Side-chain swaps in a minibinder directed at TraK

The target was the conjugal transfer protein TraK from Alphaproteobacteria.

Target sequence: MKSRIMLACICATSLNAATEMNENKVLNFTVSNTGLTRISIENDVIKDMFVYPGGVEESIYPHKSGHIFLAPAGVSGPIFLTVISSDGVTQDLKLSLSSKTPTPLILKRKESPNASKEQMERWLSVALLGEIPRGFKRESPKKDKRVTEKATAREFDRFSNGHYNIALCQVVSKSSEPISLLADLFVDPNEGGRLSENTLAPYGSTNLVIISKKEK

Starting binder sequence: KTRDEYIFEMEQLRPQLQFLQNRFERQLKNDPDLTKEDIRDELDAQREVIDDMIELAEEFLAS

Predicted complex (target, then binder):
Amino acid sequence: MKSRIMLACICATSLNAATEMNENKVLNFTVSNTGLTRISIENDVIKDMFVYPGGVEESIYPHKSGHIFLAPAGVSGPIFLTVISSDGVTQDLKLSLSSKTPTPLILKRKESPNASKEQMERWLSVALLGEIPRGFKRESPKKDKRVTEKATAREFDRFSNGHYNIALCQVVSKSSEPISLLADLFVDPNEGGRLSENTLAPYGSTNLVIISKKEK
Amino acid sequence: KTRDEYIFEMEQLRPQLQFLQNRFERQLKNDPDLTKEDIRDELDAQREVIDDMIELAEEFLAS
């Protein structure tokens, strides 16, 4: 038990794997018509939903946890359900009915190297304002330094969502004169960055947030 | 490490700790879904900066 290694219980039962969302496709699932099915987005919340045909919305119960529950007793045809994540990512679902035992329907965000520039800018802004972006979990900082002629940036906090890292850094001026900086001085071409302030007093400091894609 | 180097480096760490403390305070006030794990994570972030301060002090005392 106390064995963090251990084994056993996971091997004894099949786990429901989350299905990756795809905004360009309707995903097909079979759901129980004899019990409750929980529908959720892994590490996120369902903020909105739409359903067809009419009348089926009485069989769908949104919950403050961000899950929805489906109880399709008395429904005779497929249910078409669109769910919308906290940040507006949509997923269309076609739900076919079966008399089998209900199992959870778990979706996961497509954590793609194709995060939009708009999404990355939102993450940078949220982190720089002193919040943790939704879907990110804190990790121990790497304490890495990035050095330029005028300033040094050092990481003091870090977050990850499985595909991206966000590093929170302090930038300290090396100059006895006021300086102007751009985030681009501290990032590689494949990274995004944002400074809290672009002008530093002599030997002054500011914060910098860097977003980069994780290595596989 | 000279006394002036120690003072300068310590003054850099203080704003880092302040930033993390302000973040935690905002979470306590404004996040109705804050869990015990979330609280531990924020305290760990602060502890890591405090560890940097201790390391800096130890480098100064050993010089």
């Amino acid at each position: 038990m106390k064995s963090r290694i251990m084994l056993a219980c996971i091997c004894a039962t099949s786990l429901n794997a989350a299905t990756e969302m795809n905004e360009n496709k309707v995903l097909n699932f079979t759901v129980s018509n004899t019990g409750l099915t929980r529908i959720s987005i892994e590490n996120d919340v369902i903020k909105d939903m739409f359903v067809y045909p009419g009348g089926v919305e009485e069989s769908i119960y949104p919950h403050k946890s961000g899950h929805i529950f489906l109880a399709p007793a008395g429904v005779s045809g497929p249910i078409f359900l669109t769910v919308i994540s906290s940040d507006g990512v949509t997923q269309d679902l076609k739900l076919s009915l079966s008399s089998k035992t209900p199992t959870p329907l778990i979706l996961k965000r497509k954590e793609s190297p194709n995060a939009s520039k708009e999404q990355m800018e939102r993450w940078l802004s949220v982190a720089l304002l002193g919040e943790i972006p939704r879907g990110f979990k804190r990790e121990s900082p790497k304490k890495d330094k990035r050095v330029t002629e005028k300033a040094t940036a050092r990481e003091f906090d870090r977050f990850s969502n499985g595909h991206y890292n966000i590093a929170l850094c302090q930038v300290v001026s090396k100059s006895s004169e006021p300086i102007s900086l751009l985030a681009d001085l501290f990032v590689d071409p494949n990274e995004g960055g944002r400074l809290s302030e672009n002008t530093l007093a002599p030997y002054g400091s500011t914060n910098l947030v860097i977003i980069s894609k994780k290595e596989k | 490490k000279t006394r002036d180097e120690y003072i300068f480096e310590m003054e850099q760490l203080r704003p880092q700790l302040q930033f993390l403390q302000n973040r935690f305070e905002r979470q306590l006030k404004n996040d109705p879904d804050l869990t015990k794990e979330d609280i531990r994570d924020e305290l760990d972030a602060q502890r890591e900066v405090i560890d940097d301060m201790i390391e800096l002090a130890e480098e100064f005392l050993a010089s």

All structures and binding outcomes described here were computed, not measured.

(1) The F8Y+P15K+A45S mutant was predicted to associate less readily than the baseline, the best design so far, which here was the starting binder. On the binder's first helix, Tyr8 kept the packing of Phe8 against target Val172 and Tyr203 and added a hydrogen bond to the Tyr203 backbone, while Lys15 bonded to target Ser205. On the second helix, Ser45 exchanged alanine's packing on target Arg138 for a hydrogen bond to Asp157. The added bonds did not explain the decline, and the swaps were discarded.

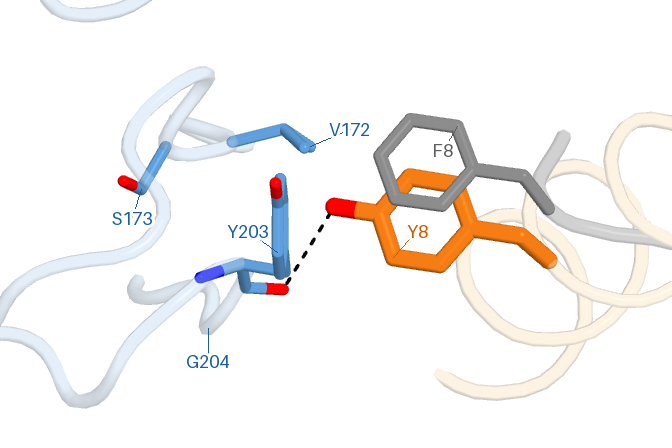
F8Y near target Val172 and Tyr203, with the old side chain in gray, the new one in orange and target residues in blue. Here and below, any dashes link polar atoms that lie close in one sampled model; the text follows the consensus of the predictions, so the two can differ.

(2) L20V+R23Y+R26H was predicted to lose much of the baseline's affinity, and no reliable bound structure emerged. In the baseline, first-helix Leu20 lay against target Phe156, Arg23 formed a salt bridge with target Asp157, and Arg26 hydrogen-bonded to the backbone of target Leu129 and Gly130. Tyrosine and histidine probably lacked the charge and reach to replace the arginines.

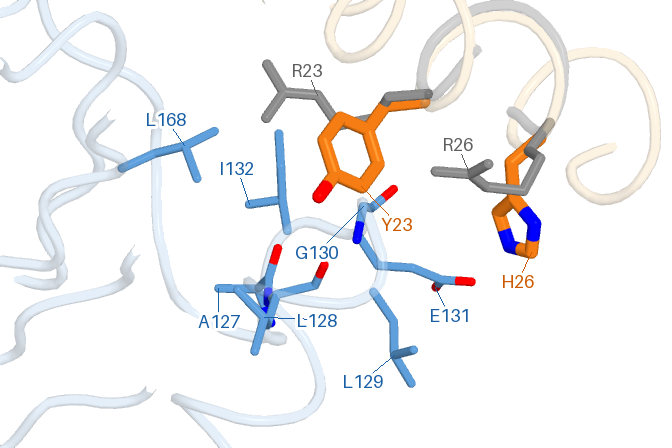
R23Y+R26H superimposed on the baseline pose, beside target Leu129, Gly130 and Ile132.

(3) Predicted binding after Q16E+L20M+R23I was sharply reduced, leaving the binder's placement uncertain. Binder Gln16 had packed against target Phe156 and hydrogen-bonded to Gln170. Glutamate would put a charge in that snug site and could not donate a hydrogen bond, while Ile23 could not pair with target Asp157. Neither effect could be separated from that of Met20.

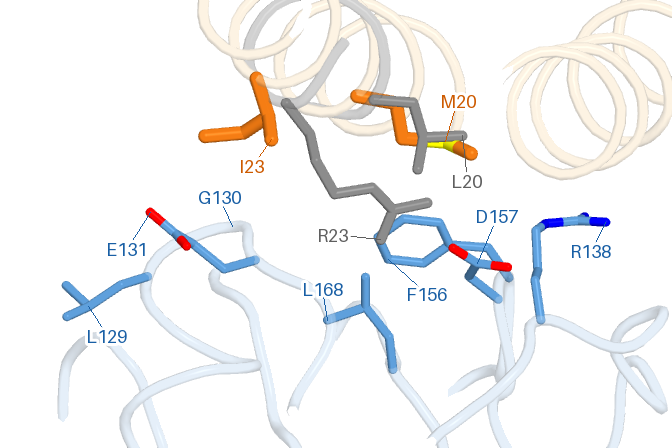
L20M+R23I superimposed on the baseline pose, near target Gly130, Phe156 and Asp157.

(4) Relative to the baseline, P15Q+Q18K+E48D did not appreciably alter the modelled association and was not kept. Gln15 hydrogen-bonded to target Gln170 and Ser205, where proline had only grazed Gln170. Position 18 stayed clear of the target. On the second helix, the shorter Asp48 retained the salt bridge to target Arg138 but lost glutamate's contacts with Ser140 and Pro141, so gains and losses may have cancelled.

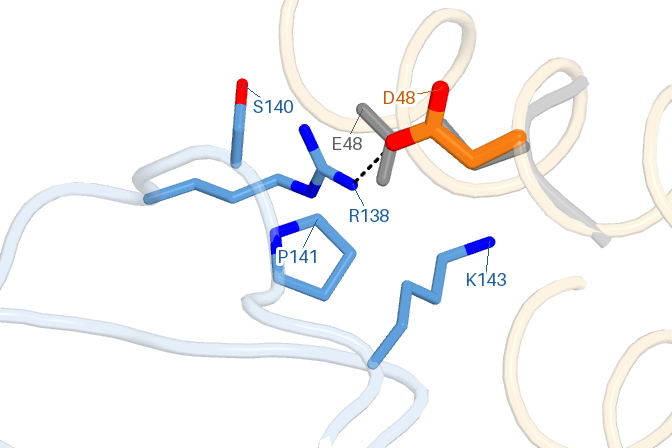
E48D beside target Arg138, Ser140 and Pro141.

(5) The D4A+Q12L+E48Y mutant was predicted to associate about as readily as the baseline, which was retained. Position 4 made no lasting contact. First-helix Leu12 preserved glutamine's packing on target Val172 and the backbone hydrogen bond to Gln170. Tyr48 gave up the Arg138 salt bridge but lay against target Ser140 and Pro141, still bonding to the serine. That salt bridge therefore appeared dispensable in this combination.

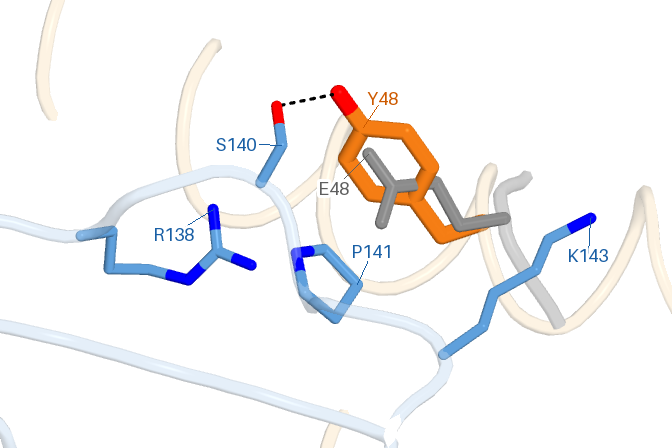
E48Y beside target Arg138, Ser140 and Pro141.

(6) F8Y+P15D+E42M was expected to lose affinity and was set aside. Tyr8 again bonded to the backbone of target Tyr203, Asp15 only brushed target Gln170 and Ser205, and second-helix Met42 lost glutamate's marginal contact with target Ile132. Binder Arg26 and Gln27 gained polar contacts with target Glu131, so the contacts gave no clear reason for the loss. Both Tyr8 mutants had fared worse, although neither isolated that swap.

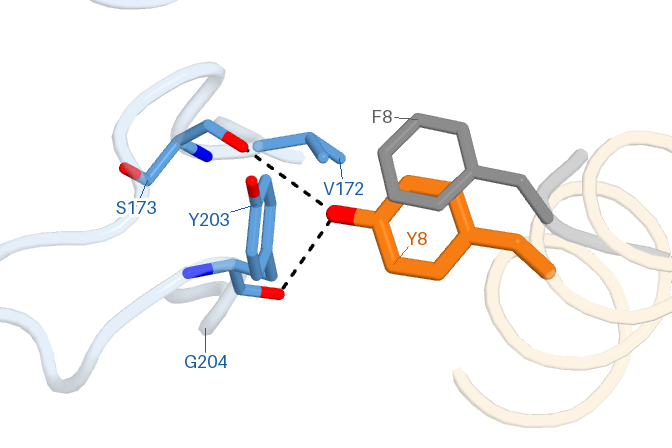
F8Y next to target Val172, Tyr203 and Gly204.

(7) Computed binding after L20A+R26Q+E42G fell steeply, with no dependable complex to inspect. Ala20 would offer less surface than leucine to target Phe156, and Gln26 might not reach the target backbone that arginine had engaged at Leu129 and Gly130. Glycine at position 42 could also have destabilized the binder's second helix.

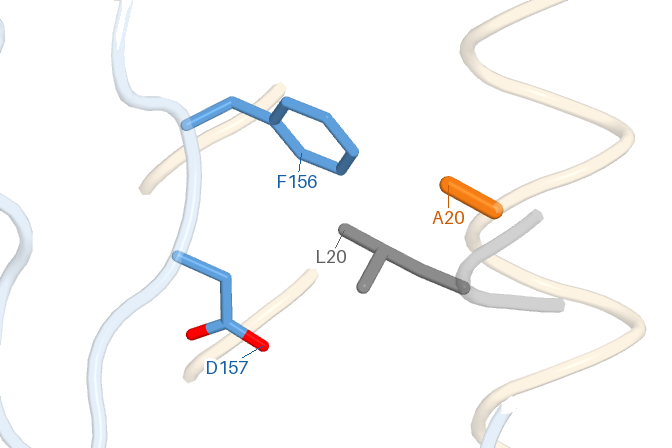
L20A superimposed on the baseline pose, facing target Phe156 and Asp157.

(8) Q12L+A45L+E48A greatly weakened the predicted association, and the binding mode was unresolved. Leu12 had been tolerated in mutant 5, which cast suspicion on the second-helix swaps. Leucine may have been too bulky where Ala45 sat against target Arg138, and Ala48 could not reproduce glutamate's polar contacts with target Arg138 and Ser140.

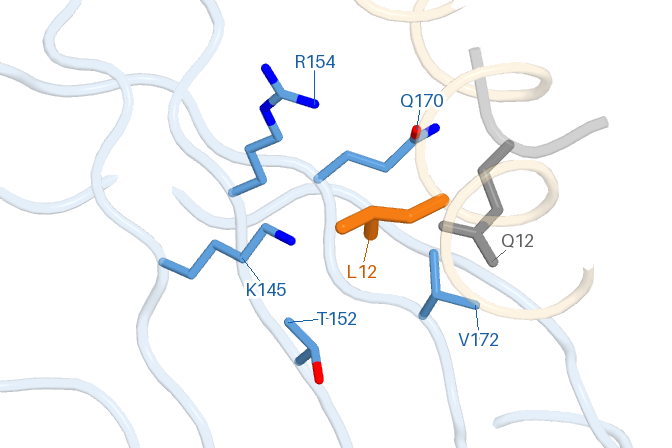
Q12L near target Gln170 and Val172.

(9) The Q12L+P15K+L20V mutant was predicted to associate more readily than the baseline and replaced it, carrying all three swaps forward. Leu12 kept its backbone hydrogen bond and now packed against target Gln170 as well as Val172, plausibly a good nonpolar fit to that strand. Lys15 bonded to target Ser205, while the smaller Val20 made only slight contact with target Phe156. Each swap had appeared earlier in a mutant that brought no gain, so the benefit seemed to depend on the combination.

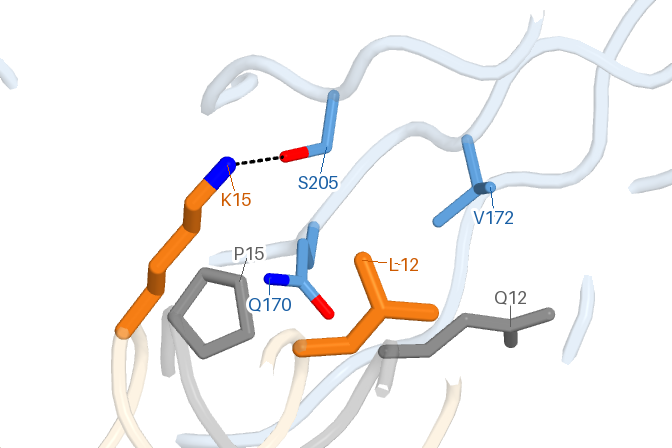
Q12L+P15K with target Gln170, Val172 and Ser205.

(10) L12Q+L34F+R40E was predicted to lose affinity relative to the new baseline. Restoring Gln12 removed the packing on target Gln170, although the backbone hydrogen bond and the Val172 contact survived. Binder positions 34, in the loop, and 40, on the second helix, had no persistent target contact before or after. This was consistent with a contribution from Leu12, though indirect effects of the other swaps remained possible.

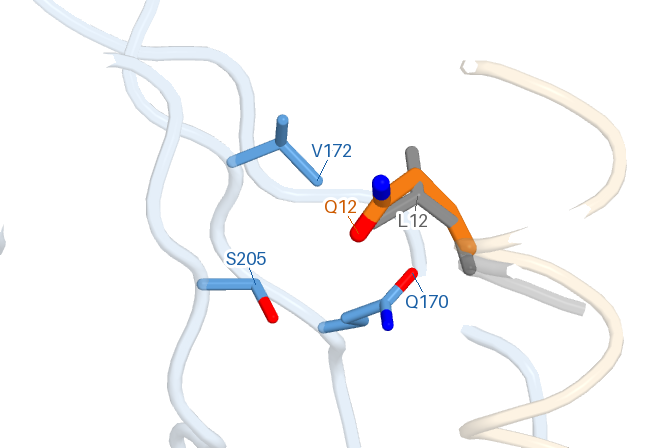
L12Q with target Gln170, Val172 and Ser205.

(11) Modelled binding after R26K+A45T+E48S was reduced. Lys26 still bonded to the backbone of target Leu129 but no longer engaged Gly130, perhaps because an amine spans less than arginine's guanidinium group. Thr45 sat only loosely against target Arg138. Ser48 hydrogen-bonded to target Lys143 in place of glutamate's contacts with Ser140 and Pro141, which apparently did not compensate.

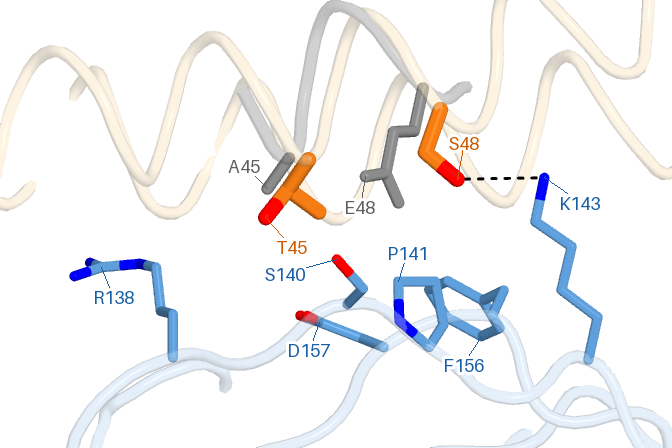
A45T+E48S among target Arg138, Ser140, Pro141 and Lys143.

(12) Relative to the baseline, D4A+L28M+E48Y weakened the predicted association. First-helix positions 4 and 28 remained away from the target. Tyr48 bonded to target Ser140 and packed on Ser140 and Pro141, as in mutant 5, and binder Arg26 gained a salt bridge to target Glu131. These contacts did not account for the decline.

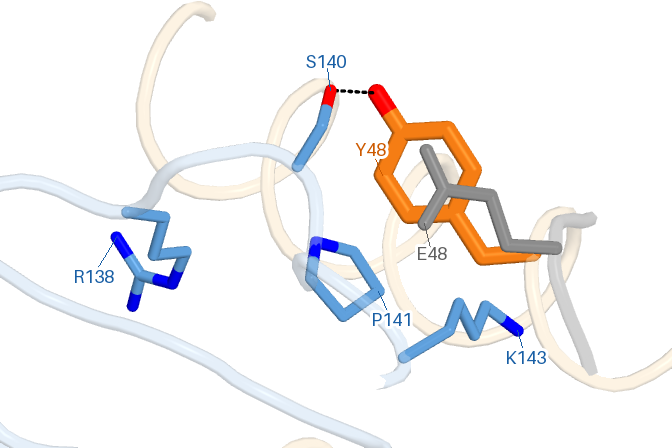
E48Y alongside target Ser140, Pro141 and Lys143.

(13) The P32L+E37K+D44F mutant was predicted to associate less readily than the baseline. Leu32, in the binder's loop, found new packing on target Lys64 and Ser65. On the second helix, however, Lys37 lost glutamate's light contact with target Lys137, Phe44 only skimmed target Arg138, and Asp41 ceased to pack on that arginine. Removing acidic residues and adding a lysine probably suited this basic stretch of the target poorly.

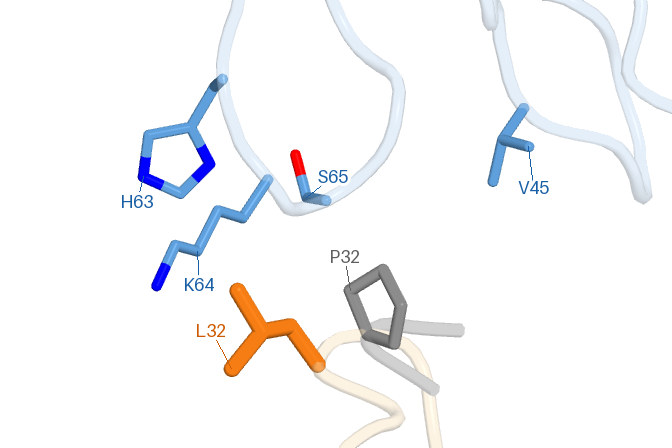
P32L near target Lys64 and Ser65.

(14) P32Q+D41H+E48S was expected to lose affinity. Gln32 made no stable contact, and His41 packed on target Arg138 as aspartate had, but without the complementary charge. Ser48 again bonded to target Lys143 and left Ser140 and Pro141 uncontacted. Both Ser48 mutants thus declined, suggesting that a short side chain covered this target loop inadequately.

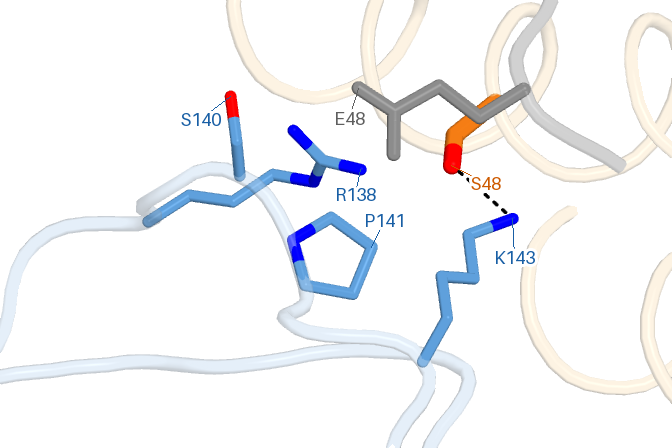
E48S near target Ser140, Pro141 and Lys143.

(15) Predicted binding after R26I+D44N+E48K was greatly reduced, and the model gave no trustworthy arrangement of the two proteins. The side chain of Ile26 could not hydrogen-bond to the target backbone at Leu129 and Gly130. Asn44 and Lys48 made the second helix more positive opposite target Arg138 and Lys143, which would be expected to add repulsion.

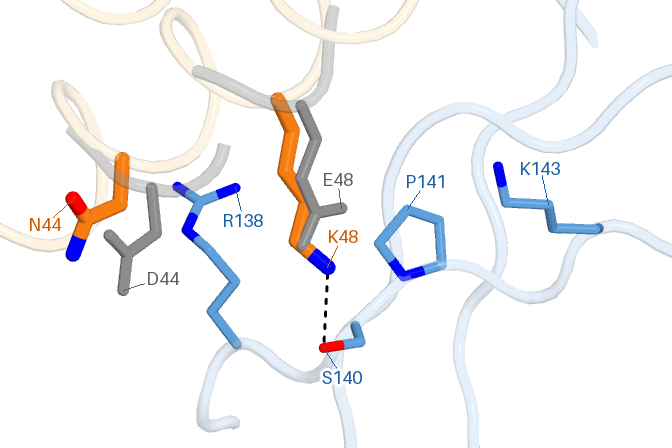
D44N+E48K opposite target Arg138, Pro141 and Lys143.

(16) Q16E+R23K+E42M severely weakened the modelled association, again without a well-defined complex. Lys23 conserved the charge but may not have matched arginine's combination of pairing with target Asp157 and packing on Gly130 and Phe159. Glu16 also disturbed the site at target Phe156 and Gln170. As in mutant 3, positions 16 and 23 changed together, so neither could be blamed alone.

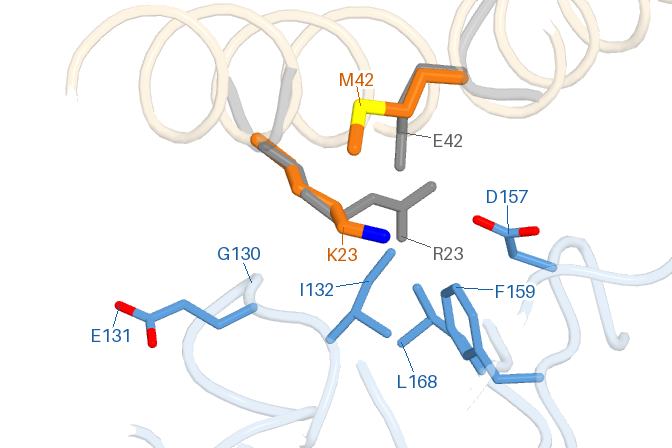
R23K+E42M superimposed on the baseline pose, near target Gly130, Asp157 and Phe159.

(17) The Q27R+E48Y+D52N mutant was predicted to associate more readily than the baseline, and its swaps were adopted. First-helix Arg27 packed on target Ile132, which glutamine had scarcely reached. Tyr48 now lay against target Pro141 and Phe156, rather than Ser140 and Pro141 as in mutants 5 and 12. Asn52 gave up aspartate's salt bridges to target Lys143 and Arg154, and binder Arg23 no longer sat close to the like-charged target Arg138. Better nonpolar packing and less repulsion may have outweighed the lost salt bridges, but no swap was isolated.

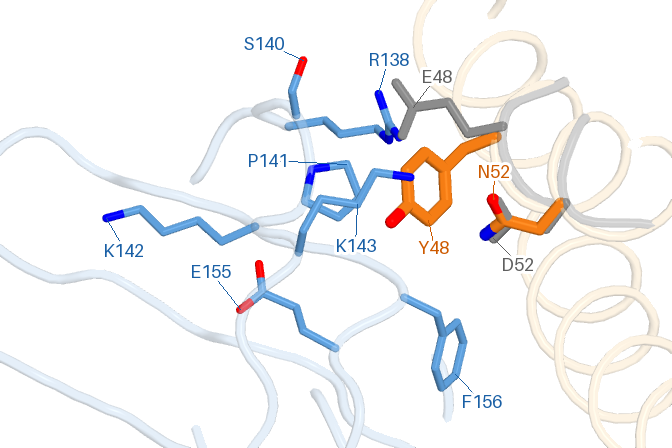
E48Y+D52N with target Pro141, Lys143 and Phe156.

Mutant 17 was the best design overall, carrying Q12L+P15K+L20V+Q27R+E48Y+D52N. It was predicted to bind far better than the starting binder, through a confidently modelled interface.

Final binder sequence: KTRDEYIFEMELLRKQLQFVQNRFERRLKNDPDLTKEDIRDELDAQRYVIDNMIELAEEFLAS

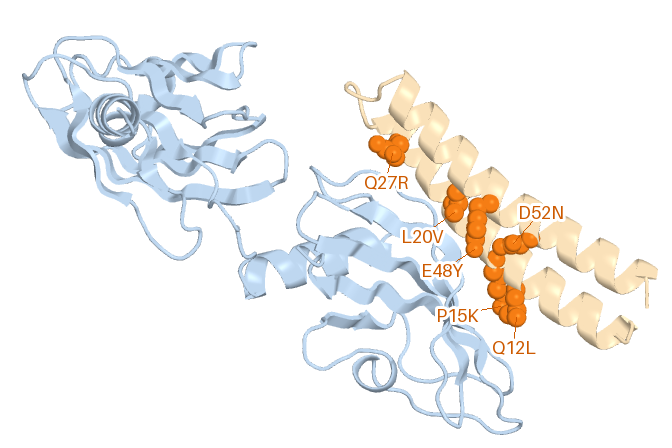
The whole final complex, with the target in pale blue, the binder in pale orange and side chains that differ from the start as orange spheres.

The predictions favored a first helix that covered the target's strands with mostly nonpolar side chains: Phe8 on Val172 and Tyr203, Leu12 on Gln170 and Val172, and Phe19 on Gly130, Phe156 and Leu168. Target Phe156 was central, also receiving binder Gln16, Val20 and Tyr48. The models further favored a neutral amide at position 16 to bond with target Gln170, and arginines at 23 for target Asp157, at 26 for the Leu129 and Gly130 backbone, and at 27 for Ile132.

Elsewhere, the best model placed acidic binder residues against basic target ones, with Asp33 at Lys47, Glu37 at Lys137 and Asp41 at Arg138, and kept the small Ala45 against Arg138. Tyrosine at 48 accompanied a gain only when it reached target Phe156, alongside Arg27 and Asn52.

The predictions disfavored mutants that replaced Gln16, Arg23 or Arg26, enlarged Ala45, cut position 48 down to serine or alanine, or added positive charge to the second helix. Extra hydrogen bonds alone did not ensure a predicted gain. Because swaps were always made in groups, these preferences remained inferences from combinations.